The target is an acyl-CoA thioesterase from Deferribacterales.

Target sequence: MMPGITGNTLPKRRKWKMNNPFFLEKEIVIQGYDIDYGGVVSNIVYIRWMDDLRTALLKEHYPIELMAEDGIAPVVNKTHAHYKRPSLFGDSLKAGIRITMLEKVRWEVEAEITKDGGKTVFTAVQSGAFVDLKSGRPVTVPSVLAEKWAEFRKEA

Starting binder sequence: GESDDFSDEDFDDDGGTIRAIRAIIQFAKRVIRKLNKKSKKAKKIRKLLKKRLESRLKKGKKKHGDDPSYAPYFSALEELIKIL

Predicted starting complex, target first:
Amino acid sequence: MMPGITGNTLPKRRKWKMNNPFFLEKEIVIQGYDIDYGGVVSNIVYIRWMDDLRTALLKEHYPIELMAEDGIAPVVNKTHAHYKRPSLFGDSLKAGIRITMLEKVRWEVEAEITKDGGKTVFTAVQSGAFVDLKSGRPVTVPSVLAEKWAEFRKEA
Amino acid sequence: GESDDFSDEDFDDDGGTIRAIRAIIQFAKRVIRKLNKKSKKAKKIRKLLKKRLESRLKKGKKKHGDDPSYAPYFSALEELIKIL
């Protein structure tokens, strides 16, 4: 059972299925060098964690080896981040990340980091595109991703 | 309200071009770091990446070679090509 998702759980109108193939949860271990002089995780560290989460999310579906072989790289165009609570050394952090949109040349992900069993410390939405390494121009979302996304969307 | 225009404006001007080159540089660094294995497949992937970066650099210099704001990105690409 998902703790903290009792009578105030997911909106029933959401079209995102519980079986979203592009979802990952992982523990984040805070390192001493993540902490600034104010005693909290520095804001820039959360952005680097977003890079790590996106890479980990895609590892099972379109890993960096295949991207390099195909000559395609992701580029982030926008990040909307909210730093809701401080994270302190010793906090137990859990991150979740999911793809929320794949269209033609664009992608979007949503992430949340919680501490101590459910207190949100950080949320972000990132969007961008895939680019061809030779031309630098946007390309269509790779079929390996687009096909899984289309199948997921049909299972409404 | 807010516009959903991040596809066209992000890649149709010099700002989009620089952003793409920076992303390509960061991607190549990650490949080098993660695929610095001695396997035949990793060596093949590195060779393909090198060829693609050479093409990217050539095109970039042809279009923006006279623009000093691109010089650091061209230098970064050259360095990556050298170590691949």

All structures and outcomes described here are computed predictions, and none has been checked by experiment.

## Variant 1: F11M, F27V, K63A

After F11M, F27V and K63A, the binder likely binds far more loosely than the starting design. Originally, F27 on the binder's first helix nestles among target I64, M67, A68, A73, P74 and L133. The binder's loop residue F11 rests against target V75, A129 and P138, while its K63 makes no lasting contact. The variant cannot be placed reliably on the target. Valine may be too short to fill the nonpolar patch, although the swaps cannot be judged separately. The starting design is kept.

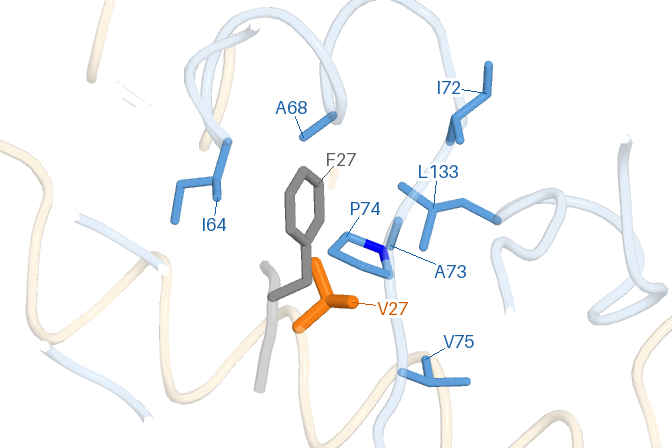
F27V is shown with the old side chain in gray, the new one in orange, and target residues including I64, A68, P74 and L133 in blue. These views use one predicted model apiece and draw its polar contacts as dashes; only those that persist from model to model count as bonds in the text.

## Variant 2: V31A, R56F

Modelled binding after V31A and R56F moves upward relative to the starting design. On the binder's first helix, A31 keeps contact with target I64 but lets go of A68. On its second helix, F56 gives up arginine's hydrogen bonds to the backbone of target K134 and S135, and lies against K134, S135 and G136. A flat ring plausibly suits this target loop, though either swap could supply the gain. Both are carried forward.

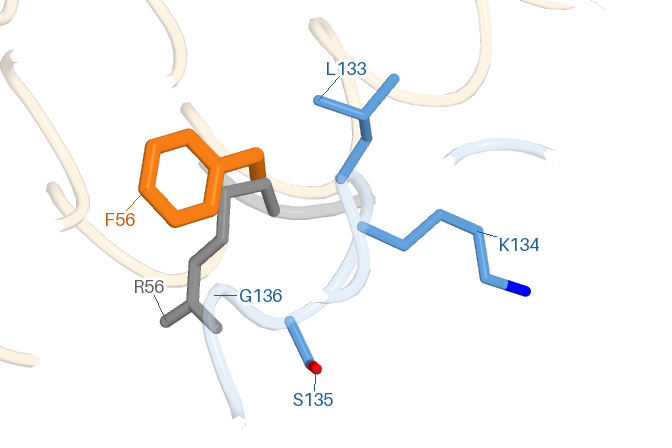
R56F is shown beside target L133, K134, S135 and G136.

## Variant 3: L48I, L80N

Here L48I and L80N are examined, and they diminish predicted binding. Binder L48 only grazes target E69, and isoleucine grazes A68 as well. Position 80, on the binder's third helix, has no stable target contact either way. These local contacts explain little. Elsewhere, binder F27 loses target A68 and binder A31 loses target I64, so the swaps may disturb how the helices sit together. Neither is retained.

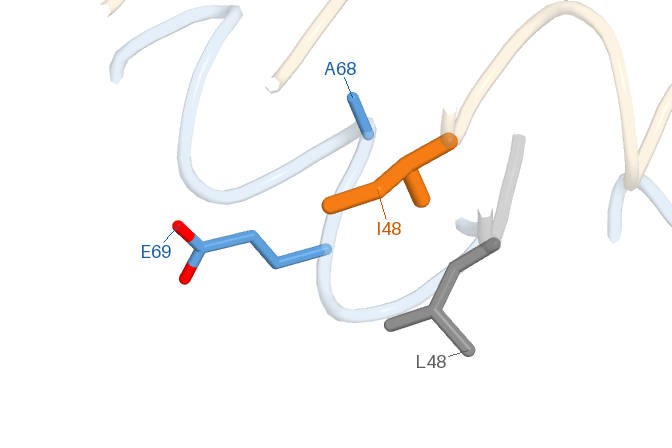
L48I is shown near target A68 and E69.

## Variant 4: R19A, I24V, L49V

After R19A, I24V and L49V, the binder is expected to show a large loss in affinity relative to the best design so far. Alanine removes the light contact of binder R19 with target strand residues V75 to N77. Binder I24 spans target V131 and L133, whereas valine reaches only L133. Binder residue 49 trades a faint contact with target L133 for one with A68, and the binder shifts position. Shortening these side chains together probably weakens its seating, and the swaps are discarded.

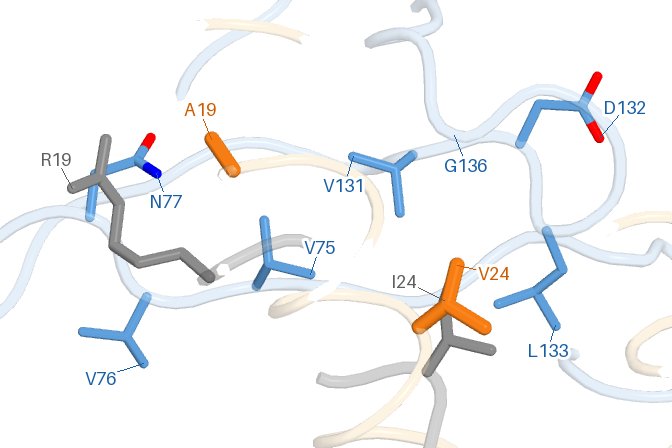
I24V and R19A are shown with target residues including V75, N77, V131 and L133.

## Variant 5: D10R, F27W, A31M

After D10R, F27W and A31M, the binder likely binds about as before. Binder W27 meets target M67, A73, P74 and L133 but leaves I64 and A68, while binder M31 still touches target I64. D10R removes a salt bridge to target R106, and the binder settles differently, pairing its K34 with target D52. The nonpolar patch appears to tolerate a larger ring, although gains and losses may be cancelling. The best design so far is unchanged.

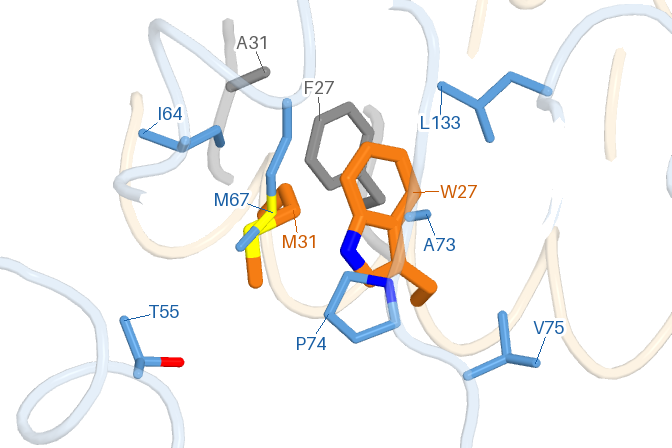
F27W and A31M are shown among target residues including I64, M67, P74 and L133.

## Variant 6: R19E, R30Y, K34T

According to the model, binding after R19E, R30Y and K34T moves downward from the best design so far. All three lie on the binder's first helix. Y30 adds contacts with target T55 and M67, but binder E19 no longer brushes the target strand, and binder T34 lacks lysine's salt bridge to target E65. The binder also shifts, and its F6 loses target V105, R106 and A129. Whatever tyrosine adds seems outweighed, so the swaps are dropped.

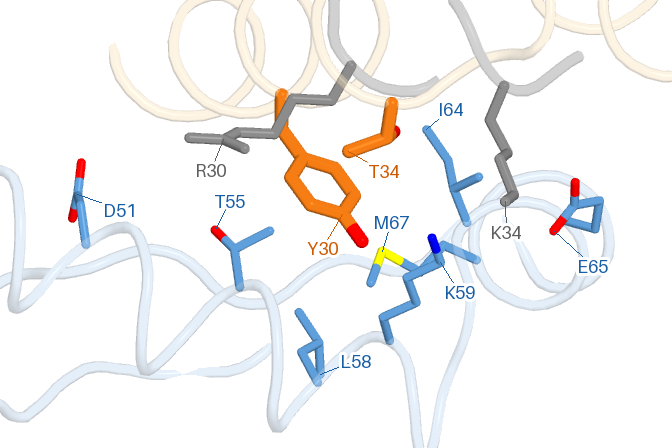
R30Y and K34T are shown near target residues including T55, I64, E65 and M67.

## Variant 7: D5N, F27V

The pair D5N and F27V greatly diminishes predicted binding. Binder D5, in the opening loop, only skims target K104 and V105, whereas binder F27 occupies the nonpolar patch between target I64 and L133. No dependable bound arrangement emerges. Variant 1 shares both F27V and this result, which makes loss of the ring the likelier cause. Neither swap is kept.

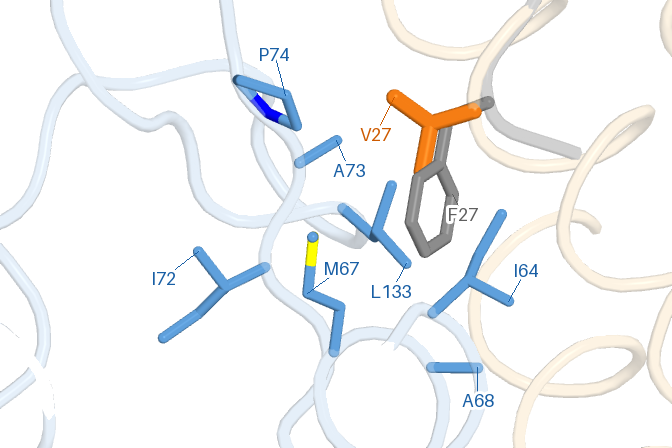
F27V, laid onto the earlier design's pose, is shown with target residues including I64, M67, A73 and L133.

## Variant 8: F27I, I45R

With F27I and I45R, computed affinity falls far below that of the best design so far. Isoleucine keeps binder position 27 nonpolar but lacks the reach and flat face of phenylalanine. Arginine brings a long, charged side chain to the second helix, where binder I45 leans on target A68 and E69. Either could spoil the fit, but the variant's placement is too uncertain to tell. Both are set aside.

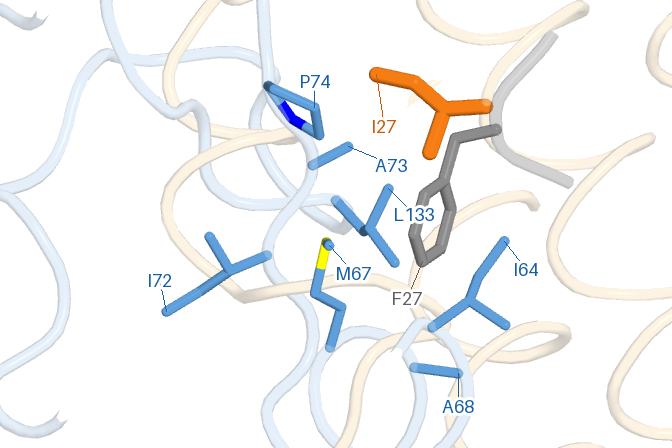
F27I, laid onto the earlier design's pose, is shown with target residues including I64, A68, P74 and L133.

## Variant 9: F11M, L35K

After F11M and L35K, the binder likely binds much more loosely. Beforehand, binder F11 lies against target V75, V131 and P138, and binder L35, on the first helix, lightly touches target E65 and A68. Afterward, the model finds no convincing complex. One swap removes a ring and the other puts a charge at the edge of the nonpolar patch, but the contacts do not establish which matters. The best design so far stands.

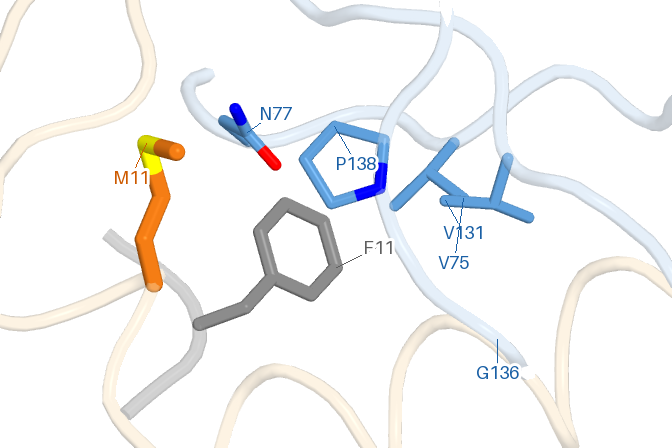
F11M, laid onto the earlier design's pose, is shown near target residues including V75, V131 and P138.

## Variant 10: G1S, K34A

In the model, binding after G1S and K34A moves upward from the best design so far. The binder's first residue has no lasting target contact in either form. Binder K34 forms a salt bridge with target E65 but also sits near the positive charge of target K59. Alanine removes both interactions, and binder K37 takes over the bridge, while binder F27 regains target P74. Relieving repulsion while preserving a charge pair may explain the gain. Both swaps are carried forward.

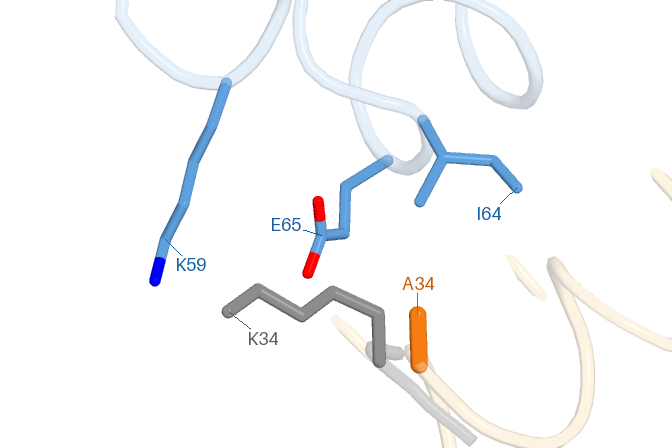
K34A is shown beside target K59, I64 and E65.

## Variant 11: F27M, K44L, R52H

Here F27M, K44L and R52H are examined, and predicted binding is sharply diminished. On the binder's second helix, K44 has no stable target contact, while R52 hydrogen-bonds to the backbone of target A68 and E69. The variant has no reliable placement from which to read new contacts. Flexible methionine may be a poor substitute for the ring of binder F27, in keeping with the valine and isoleucine variants. None of the swaps is retained.

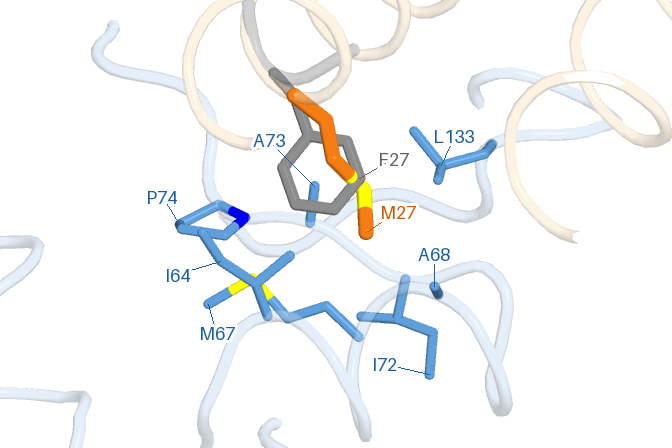
F27M is shown among target residues including I64, M67, P74 and L133.

## Variant 12: F11K, R52A

After F11K and R52A, the binder is predicted to gain affinity over the best design so far. Binder K11 abandons phenylalanine's contacts with target A129, V131 and P138. Binder A52 loses arginine's hydrogen bonds and only brushes target L133 and K134. Meanwhile, binder F56 gains a backbone-to-backbone hydrogen bond with target K134. Removing the bulky arginine may let the second helix settle against this loop, though the contacts explain the gain only partly. Neither F11 nor R52 appears essential to the binder, and both swaps are adopted.

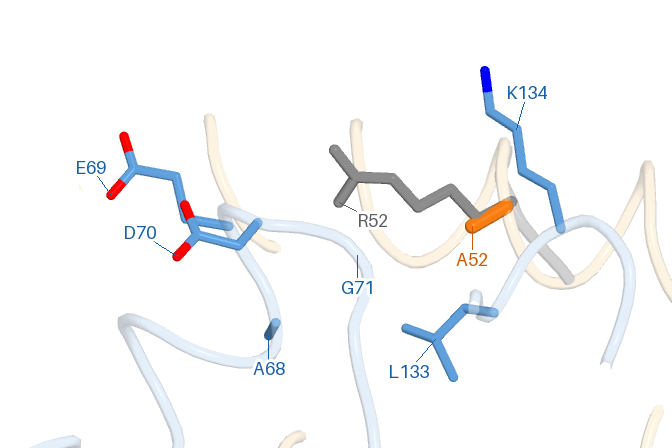
R52A is shown with target residues including A68, E69, L133 and K134.

## Variant 13: F27Y, A31S

After F27Y and A31S, the binder likely holds the target far more loosely. Each swap adds a hydroxyl group facing nonpolar surface: binder F27 sits in the central patch, and binder A31 lies against target I64. The model can no longer position the binder with confidence. Burying a hydroxyl without a hydrogen-bond partner is costly, which could explain the loss at either site. Both swaps are discarded.

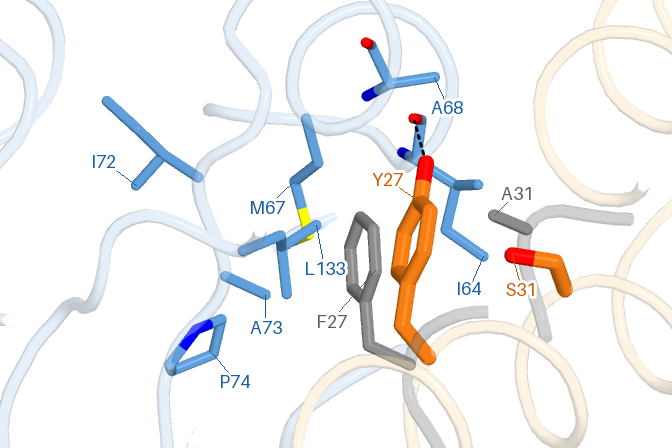
F27Y and A31S are shown near target residues including I64, M67, A68 and L133.

## Variant 14: E2N, S7D, A20V

Computed binding after E2N, S7D and A20V rises above that of the best design so far. Binder loop positions 2 and 7 make no lasting target contact before or after. On the binder's first helix, A20 only just reaches target G136, whereas valine rests against it. Glycine has no side chain, so a somewhat larger partner can approach its backbone. A20V is the most plausible contributor, although it is not tested alone. All three swaps are carried forward.

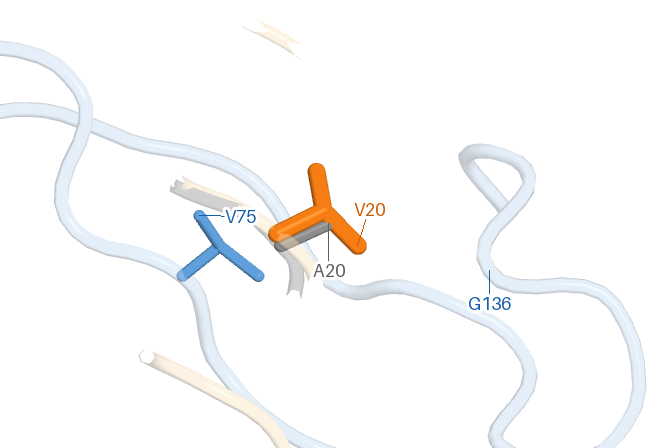
A20V is shown beside target V75 and G136.

## Variant 15: A31V, L48F

Together, A31V and L48F diminish modelled binding. Binder V31 reaches target A68 as well as I64, and binder F48 touches target E69 as leucine does. Nearby, however, binder I45 moves from target A68 and E69 to E65, and binder K37 loses its salt bridge. The added bulk may displace neighboring side chains along the target helix. Neither swap is kept.

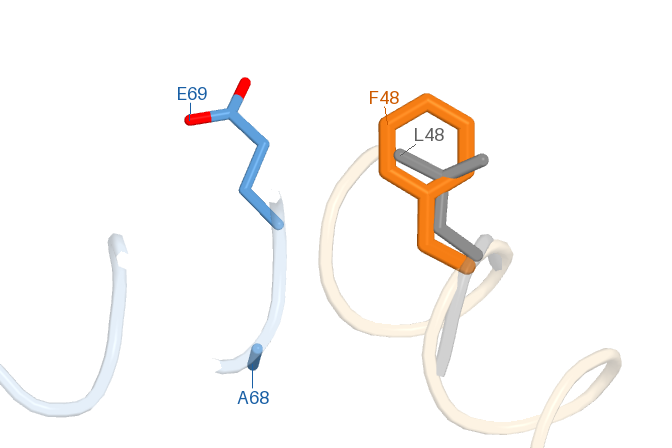
L48F is shown near target A68 and E69.

## Variant 16: D4K, I45D, L49V

After D4K, I45D and L49V, a large loss in affinity is expected relative to the best design so far. Binder position 4 stays without steady contact. Binder D45 still touches target A68 but places a negative charge near target E69. Binder V49 moves onto target A68, as in variant 4, and binder F27 loses that residue. Charge repulsion and rearranged packing are both plausible causes. The swaps are dropped.

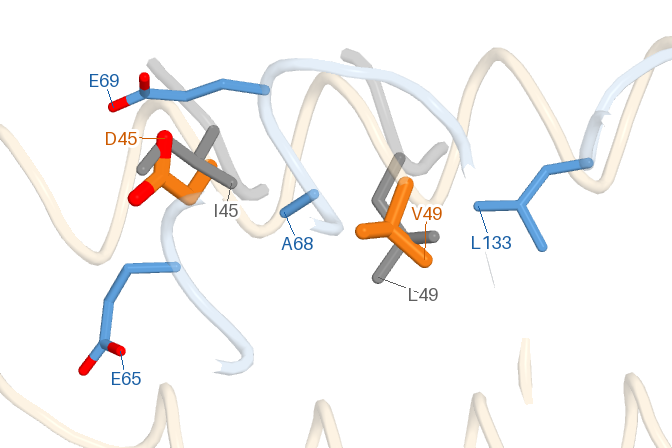
I45D and L49V are shown with target E65, A68, E69 and L133.

## Variant 17: R19K, L35Y

After R19K and L35Y, the binder likely binds much more loosely. Binder K19 gains a hydrogen bond to the backbone of target N77, and binder Y35 gains one to target E65, which leucine simply rests against. Yet E65 loses its contact with binder A34 and its salt bridge with binder K37, pairing with K41 instead, and binder F27 loses target P74. The new bonds apparently fail to repay the disturbed fit. Neither swap is retained.

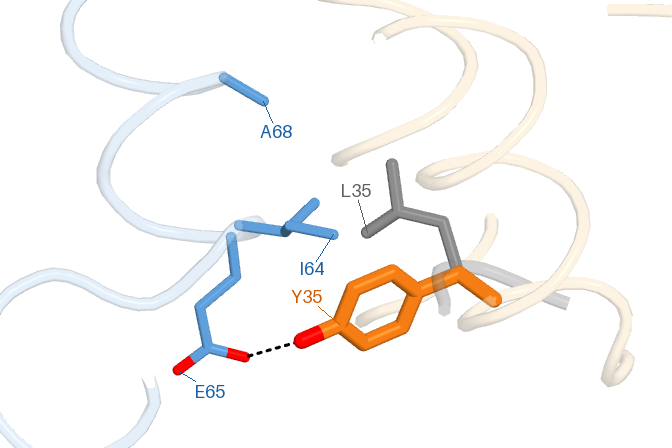
L35Y is shown beside target I64, E65 and A68.

## The resulting design

Variant 14 is the best design overall and is predicted to bind far better than the starting design. It carries G1S, E2N, S7D, F11K, A20V, V31A, K34A, R52A and R56F.

Final binder sequence: SNSDDFDDEDKDDDGGTIRVIRAIIQFAKRAIRALNKKSKKAKKIRKLLKKALESFLKKGKKKHGDDPSYAPYFSALEELIKIL

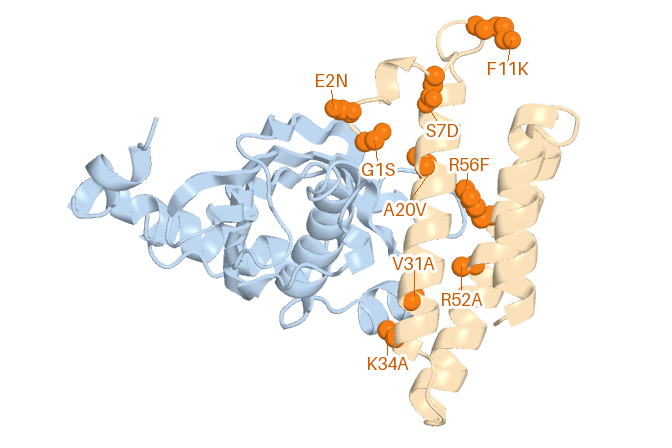
The final complex is shown with the target in pale blue, the binder in pale orange, and side chains that differ from the start as orange spheres.

## What this target wants from a binder

Because every variant combines swaps, preferences at single positions are inferences. Most consistently, the predictions favor phenylalanine at binder position 27, filling the patch formed by target I64, M67, A68, A73, P74 and L133. Tryptophan appears tolerated, whereas valine, isoleucine, methionine and tyrosine all accompany large predicted losses. Around this anchor, the favored binder keeps nonpolar I24, L35, I45, L48 and L49, along with R19 near the target strand.

Against the target loop from K134 to G136, the predictions favor valine at binder position 20, phenylalanine at 56 and a small alanine at 52. Along the target helix, they favor alanine at binder positions 31 and 34, with binder K37 pairing with target E65.

The predictions argue against hydroxyl groups in the nonpolar patch, a negative charge facing target E69, and new hydrogen bonds that come at the expense of the packing around binder F27.